# Minibinder variants against limonene-1,2-epoxide hydrolase

Target, limonene-1,2-epoxide hydrolase from Mycobacteriaceae: MISTPDGTSTLADTQLPQPLSDFFTSWGVSFDELLDSFDLLTDRCQWIQRPIPTLTGPHAARRFLRLAHRILSLTTIDVDILRTSVNGHTVFVERIDHLRRADGSTIASAPVVGIIEFVDGQIVHWREYFDSLEFACRAMQTGAVHSAGGLARRVTQPWK

Starting binder: NEPREAFVSLLTPAQRKHYDRLVRKLEAKGPDDVDNIFEVIHDGFDEGRRTGDPDATFAAGKVFFVDMFA

In silico complex, binder last:
Amino acid sequence: MISTPDGTSTLADTQLPQPLSDFFTSWGVSFDELLDSFDLLTDRCQWIQRPIPTLTGPHAARRFLRLAHRILSLTTIDVDILRTSVNGHTVFVERIDHLRRADGSTIASAPVVGIIEFVDGQIVHWREYFDSLEFACRAMQTGAVHSAGGLARRVTQPWK
Amino acid sequence: NEPREAFVSLLTPAQRKHYDRLVRKLEAKGPDDVDNIFEVIHDGFDEGRRTGDPDATFAAGKVFFVDMFA
Repeated sequence: MISTPDGTSTLADTQLPQPLSDFFTSWGVSFDELLDSFDLLTDRCQWIQRPIPTLTGPHAARRFLRLAHRILSLTTIDVDILRTSVNGHTVFVERIDHLRRADGSTIASAPVVGIIEFVDGQIVHWREYFDSLEFACRAMQTGAVHSAGGLARRVTQPWK
Repeated sequence: NEPREAFVSLLTPAQRKHYDRLVRKLEAKGPDDVDNIFEVIHDGFDEGRRTGDPDATFAAGKVFFVDMFA
């Protein structure tokens, strides 16, 4: 809840609970750390990202991420936190997720608003809003360009 | 579904055949269960790799985008 208009401590506050800050930072380190970070979710945590079917618990989340890795080459996510607000156990986060391949190229970037219920050091419920169609279209577009660039290098410089 | 059909209209006939097969498999298993969605996509991708058929692999990727994100 935004309680005052001064804007310094309630609306633009970047002071996420430390485990959540570490959670998002882990996504940018490696694919293994991205997967491991989901231990922060409880087994019954519903991760809701319409139109994606609800992913319950860390196991389902990791299965989704492993498919994204296989299909999109998703390796890390660089997260730019824009705005945060904390009201009791409820954490609101506006961020930009930059999904990266192993070579550092970008699959797509997505502005996301997340609403996290954070209780006793764990995420117990997590709802997210982003433009999923825009993301899917961009991911396919950059995937085609990335593959074509690799092919062009092989044709012109086959020893590379 | 108008958005879905527009999205899949870019598939070649061979890719569309694979895509429709995967979607029918998903419908038979229950399309609202995320584990069924994962299983169908995984199986389609593995089948494409095992057979060496890039159209099957591409179709599995389209199921991922259309049925997970669109």

All structures and binding effects here are predicted by computation, not measured.

## 1. Ala70 to Leu

Carrying Ala70 to Leu, the binder is predicted to bind far better than the starting design. The start has no reliably modelled placement, whereas this candidate docks with its C-terminal Leu70 against target Leu133. The larger nonpolar side chain probably anchors the tail. The change is kept.

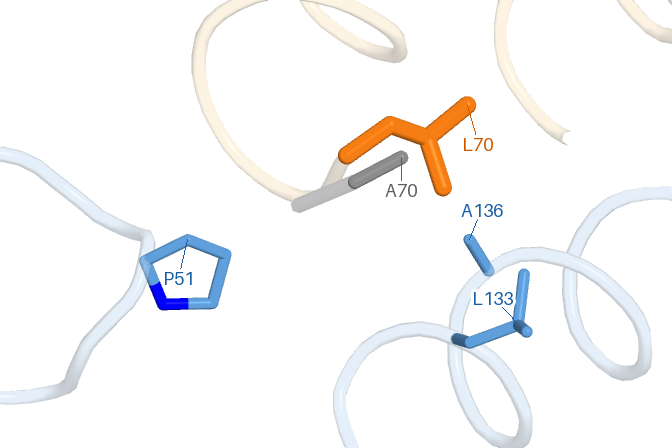
Ala70 to Leu, with the old side chain gray, the new one orange, and target Pro51, Leu133 and Ala136 blue. Dashes in these pictures mark polar contacts in a single prediction; the discussion ignores those that don't recur across predictions.

## 2. Phe45 to Ala

Phe45 to Ala pushes predicted binding downward. In binder helix 3, Phe45 lies against target Arg70 and Ile71, while alanine only grazes Arg70. Binder Asp46 gains a salt bridge to that arginine, apparently too little to replace the nonpolar contact. Phe45 stays.

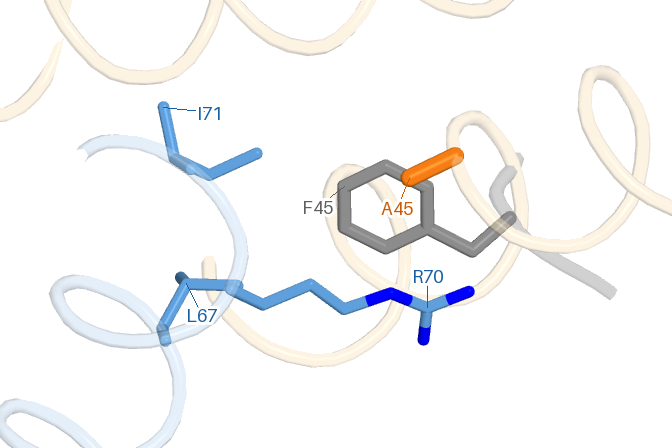
Phe45 to Ala beside target Leu67, Arg70 and Ile71.

## 3. Phe7 to Tyr

Relative to the running best, Phe7 to Tyr makes the modelled interaction far weaker. In binder helix 1, Phe7 meets target Ala136, Cys137 and Met140. Tyrosine retains only Met140, and binder Phe64 loses target Leu72. The added hydroxyl may fit poorly against this nonpolar patch. The change is dropped.

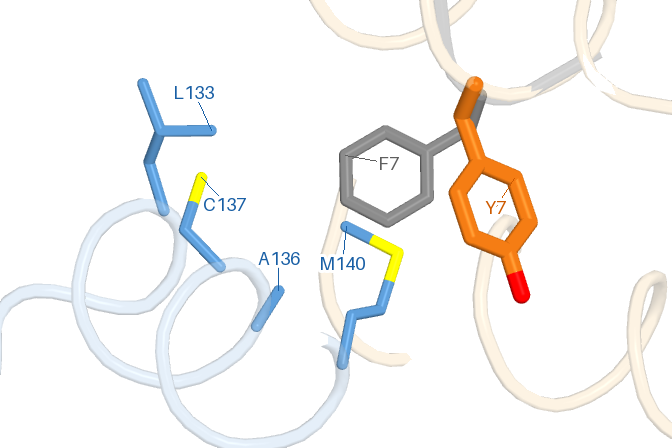
Phe7 to Tyr beside target Ala136, Cys137 and Met140.

## 4. Phe45 to Tyr

When Phe45 to Tyr enters the running best, predicted binding declines. Tyrosine still covers target Arg70 and Ile71 and adds a hydrogen bond to the Arg70 backbone, while binder His42 and Asp46 also engage that arginine. The contacts do not explain the decline, though partly burying a hydroxyl may be costly. Phe45 stays.

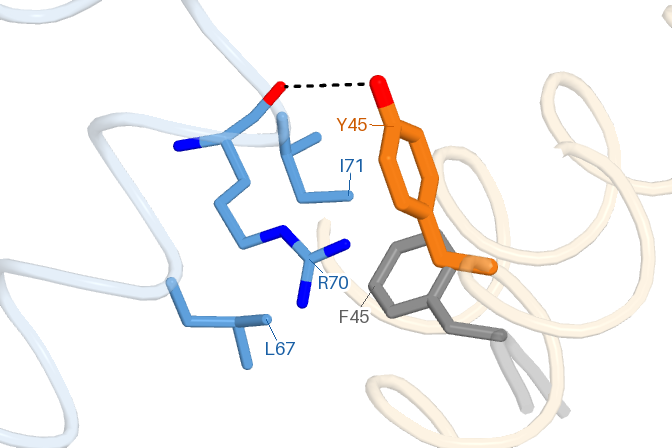
Phe45 to Tyr with target Leu67, Arg70 and Ile71.

## 5. Phe65 to Leu

When Phe65 to Leu is introduced, the computed complex is tighter. In binder helix 4, phenylalanine touches target Leu72, Ala136, Ala139 and Met140, while leucine touches only Met140. However, binder Ile41 now reaches target Ile71, and binder His42 and Asp46 gain a hydrogen bond and a salt bridge, respectively, to target Arg70. Less bulk may let helix 3 settle closer. Leu65 is carried forward.

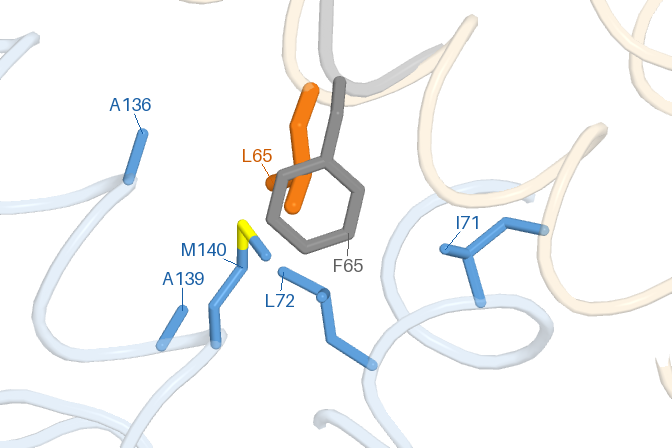
Phe65 to Leu among target Leu72, Ala136, Ala139 and Met140.

## 6. Phe7 to Ala

Carrying Phe7 to Ala, the binder is expected to bind much like the running best. Alanine gives up target Ala136, Cys137 and Met140. Binder Ile41 and His42 also lose contacts, but Val34, Ile37 and Leu65 gain some, perhaps compensating. The ring seems dispensable, suggesting that tyrosine suffers from what it adds. The change is not kept.

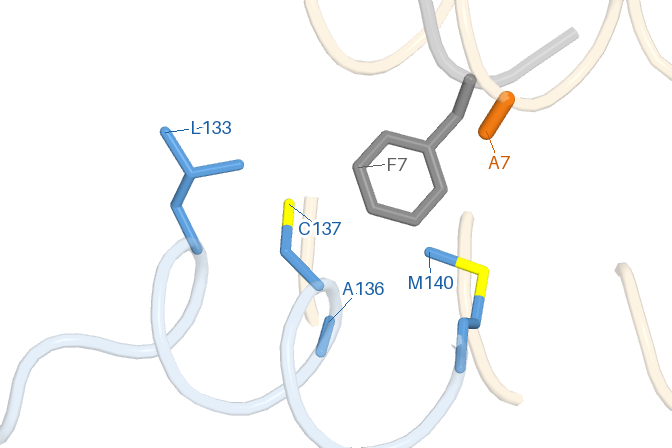
Phe7 to Ala near target Ala136, Cys137 and Met140.

## 7. Phe45 to Gln

Phe45 to Gln lowers predicted binding. Glutamine only brushes target Arg70 and Ile71, which the ring covers, and binder Arg49 comes near the similarly charged Arg70. A polar amide seems a poor partner for isoleucine and the arginine's hydrocarbon stem. The running best stands.

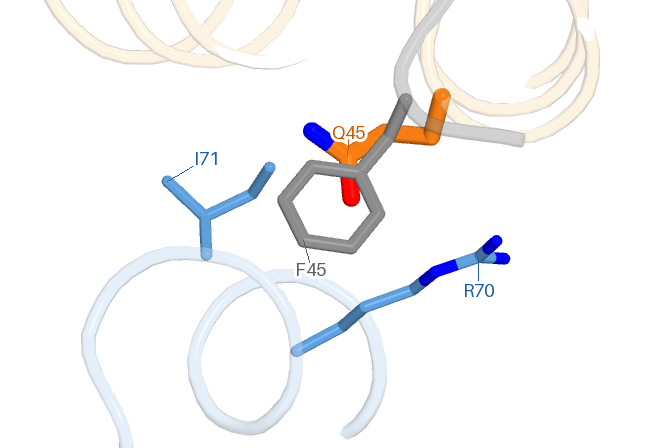
Phe45 to Gln beside target Arg70 and Ile71.

## 8. His42 to Gln and Phe64 to Val

Relative to the running best, His42 to Gln with Phe64 to Val makes the predicted interaction far weaker. The candidate has no dependable docking geometry. Beforehand, binder His42 touches target Leu67 and hydrogen-bonds to Arg70, while binder Phe64, in helix 4, nestles among target Phe64, Leu67, Ala68, Ile71 and Leu72. Valine plausibly underfills that patch, but either change could be responsible. Both are dropped.

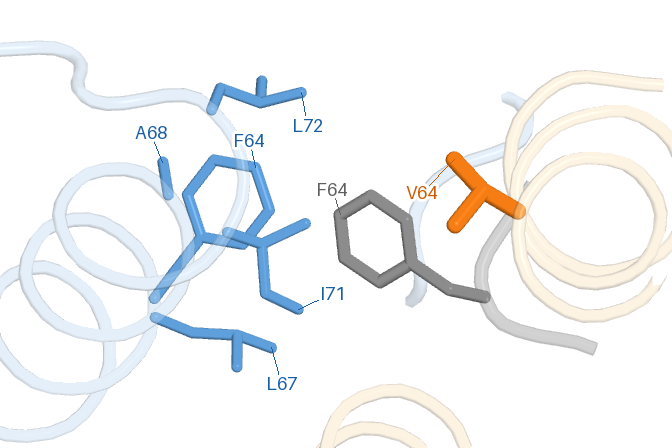
Binder Phe64 to Val among target Phe64, Leu67, Ala68, Ile71 and Leu72.

## 9. Met68 to Lys and Phe69 to Ile

When Met68 to Lys and Phe69 to Ile enter the running best, modelled binding declines sharply. No trustworthy placement remains. At the end of binder helix 4, Met68 normally rests on target Ile52, Pro53 and Phe64, and Phe69 on target Ile52, Phe130, Ser132 and Phe135. Both also make backbone hydrogen bonds to the target. Burying a charge, losing the ring or both may disrupt this arrangement. Neither change is kept.

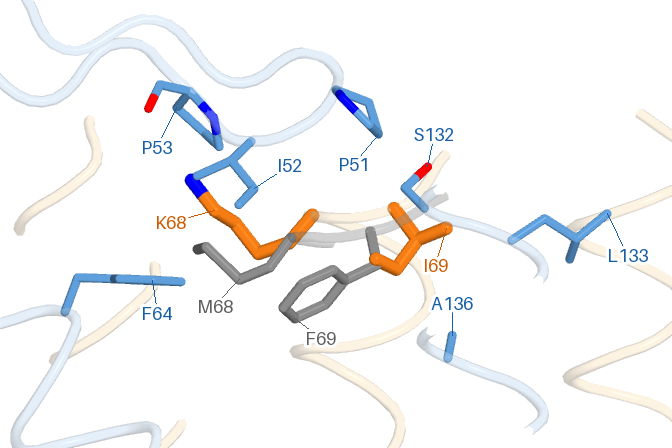
Met68 to Lys and Phe69 to Ile, overlaid on the earlier design's pose, with target Ile52, Pro53, Phe64 and Ser132.

## 10. Phe45 to Leu and Phe58 to Ala

When Phe45 to Leu and Phe58 to Ala are introduced, the predicted complex is tighter. Leucine preserves nonpolar contact with target Arg70 and Ile71, while binder position 58, in helix 4, has no lasting target contact in either form. Binder Phe38 gains target Leu55, and binder Leu10 replaces Lys62 and Leu65 against target Met140. Neither change can be credited alone, and both are carried forward.

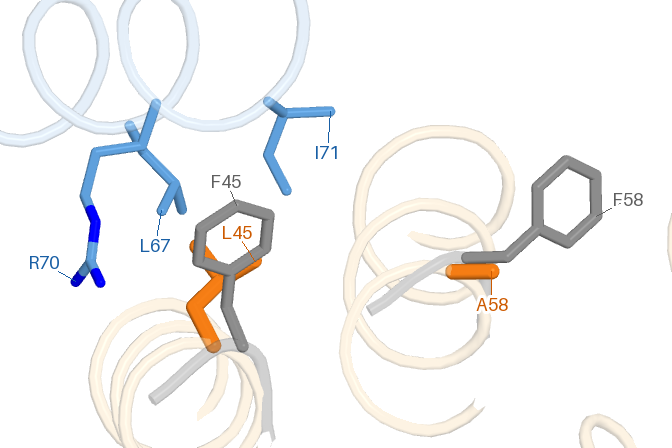
Phe45 to Leu and Phe58 to Ala, with target Leu67, Arg70 and Ile71.

## 11. Gly61 to Ala

Carrying Gly61 to Ala, the binder is predicted to bind about as well as the running best. In binder helix 4, the new methyl turns a glancing touch on target Ile71 into a firm one, apparently too small a gain to matter. Gly61 stays.

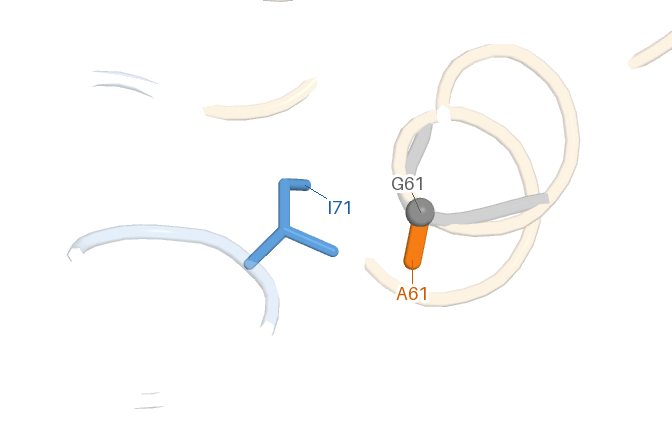
Gly61 to Ala beside target Ile71.

## 12. Phe69 to Gln

Phe69 to Gln pushes computed binding steeply downward. Glutamine touches target Pro51 and hydrogen-bonds to Ser132, but leaves Ile52, Phe130 and Phe135. Binder Met68 also loses its backbone bond to target Ile52, and binder Leu70 slips off target Leu133. The ring probably holds the whole tail in position. Phe69 stays.

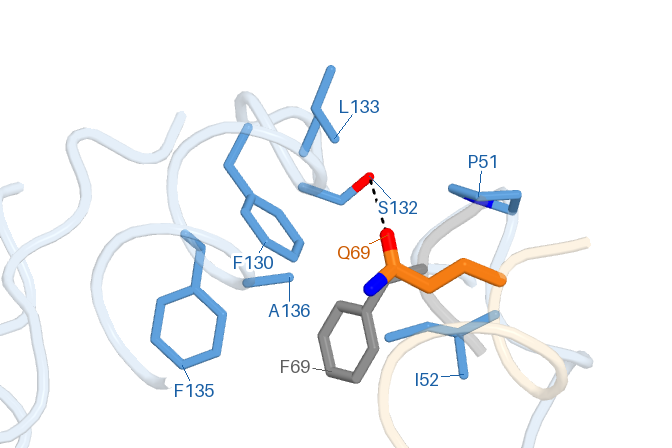
Phe69 to Gln among target Pro51, Ile52, Phe130, Ser132 and Phe135.

## 13. His42 to Glu

Relative to the running best, His42 to Glu makes the modelled interaction stronger. This helix 3 position keeps its contact with target Leu67 and trades a hydrogen bond to target Arg70 for a salt bridge to Arg63. A negative charge likely suits this arginine-bearing helix. Binder Leu65 also regains target Met140, and binder Phe69 reaches target Phe64. Glu42 is carried forward.

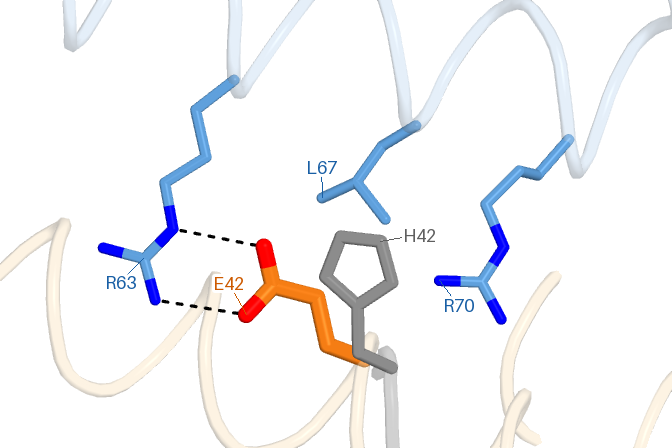
His42 to Glu with target Arg63, Leu67 and Arg70.

## 14. Ile41 to Thr

When Ile41 to Thr enters the running best, predicted binding holds roughly steady. Both side chains reach target Leu67 from binder helix 3, so a smaller branched residue seems sufficient. Target Leu72 switches partners from binder Phe64 to Leu65. Ile41 stays.

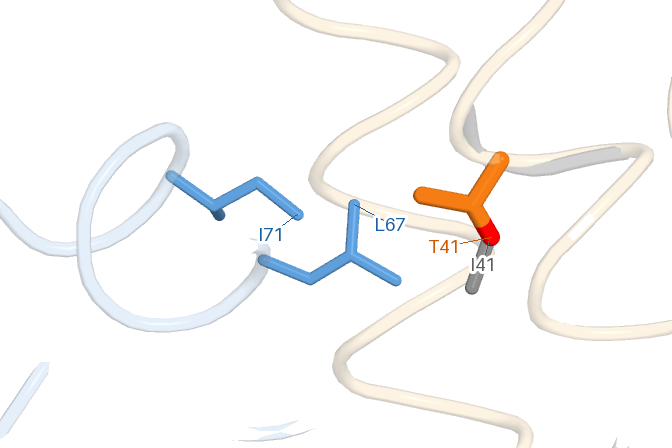
Ile41 to Thr beside target Leu67 and Ile71.

## 15. Asp46 to Lys

When Asp46 to Lys is introduced, the computed complex is about as tight as before. Binder helix 3 loses its salt bridge to target Arg70, and lysine finds no consistent partner. That bridge probably contributes little, as is common for ion pairs exposed to water. Asp46 stays.

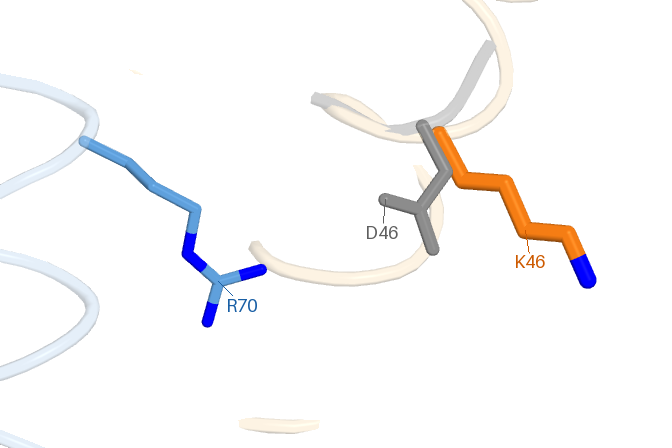
Asp46 to Lys near target Arg70.

## 16. Asp35 to Glu

Carrying Asp35 to Glu, the binder is expected to bind much like the running best. Either acid forms a salt bridge from binder helix 3 to target Arg63, suggesting that length matters little here. Asp35 stays.

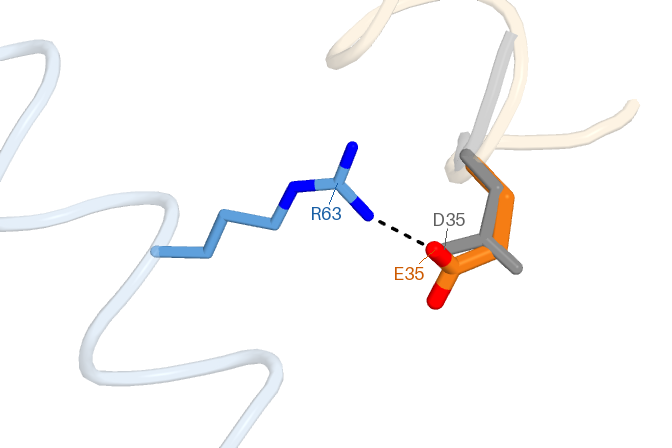
Asp35 to Glu beside target Arg63.

## 17. Asp46 to Glu and Leu65 to Pro

Together, Asp46 to Glu and Leu65 to Pro push predicted binding far downward. The salt bridge to target Arg70 fades to a slight touch, and position 65 loses target Met140. Binder Met68 also stops resting against target Ile52 and Pro53. Proline probably distorts helix 4, although its effect is not isolated. Both changes are dropped.

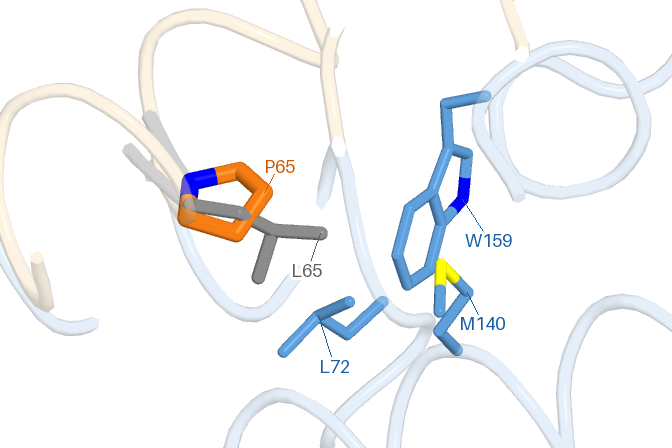
Leu65 to Pro with target Leu72, Met140 and Trp159.

## 18. Phe69 to Tyr

Relative to the running best, Phe69 to Tyr makes the predicted interaction neither clearly stronger nor weaker. Tyrosine loses target Phe64 but keeps Ile52, Phe130, Ser132 and Phe135, along with the backbone hydrogen bond. The site seems to accept a hydroxyl when the ring remains. Phe69 stays.

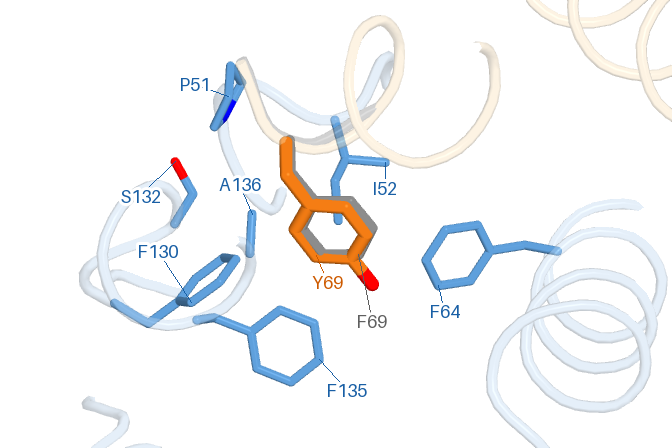
Phe69 to Tyr among target Ile52, Phe64, Phe130, Ser132 and Phe135.

## The best design and what the target wants

Candidate 13 is best overall and is predicted to bind far better than the start. It carries His42 to Glu, Phe45 to Leu, Phe58 to Ala, Phe65 to Leu and Ala70 to Leu.

Final binder: NEPREAFVSLLTPAQRKHYDRLVRKLEAKGPDDVDNIFEVIEDGLDEGRRTGDPDATAAAGKVFLVDMFL

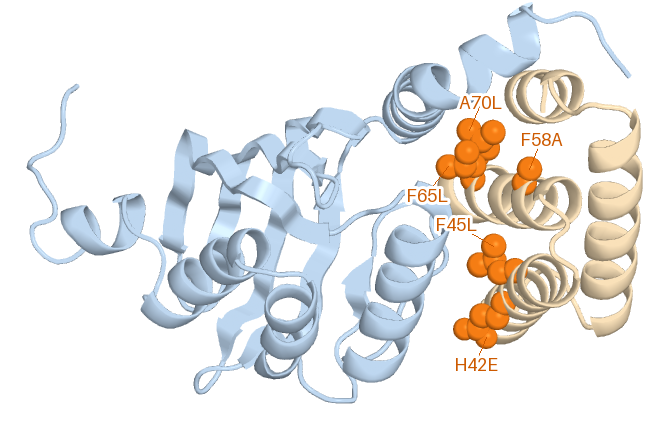
The final complex, with the target pale blue, the binder pale orange and side chains that differ from the start as orange spheres.

The predictions favor a nonpolar face on binder helix 4 and its tail: Phe64 against the target helix around Leu67, leucine rather than phenylalanine at 65, Met68 along the target's Ile52 loop, an aromatic ring at 69, and Leu70 against target Leu133. On binder helix 3, where Phe38 also lies against the target, they favor a sizeable, fully nonpolar residue at 45 and glutamate at 42, paired with target Arg63. Binder positions 35, 41, 46 and 61 tolerate the single changes tried.

The predictions disfavor tyrosine at binder position 7, small or polar residues at 45, and glutamine at 69. Valine at 64, proline at 65, lysine at 68 and isoleucine at 69 also look worth avoiding, though each appears only alongside another change.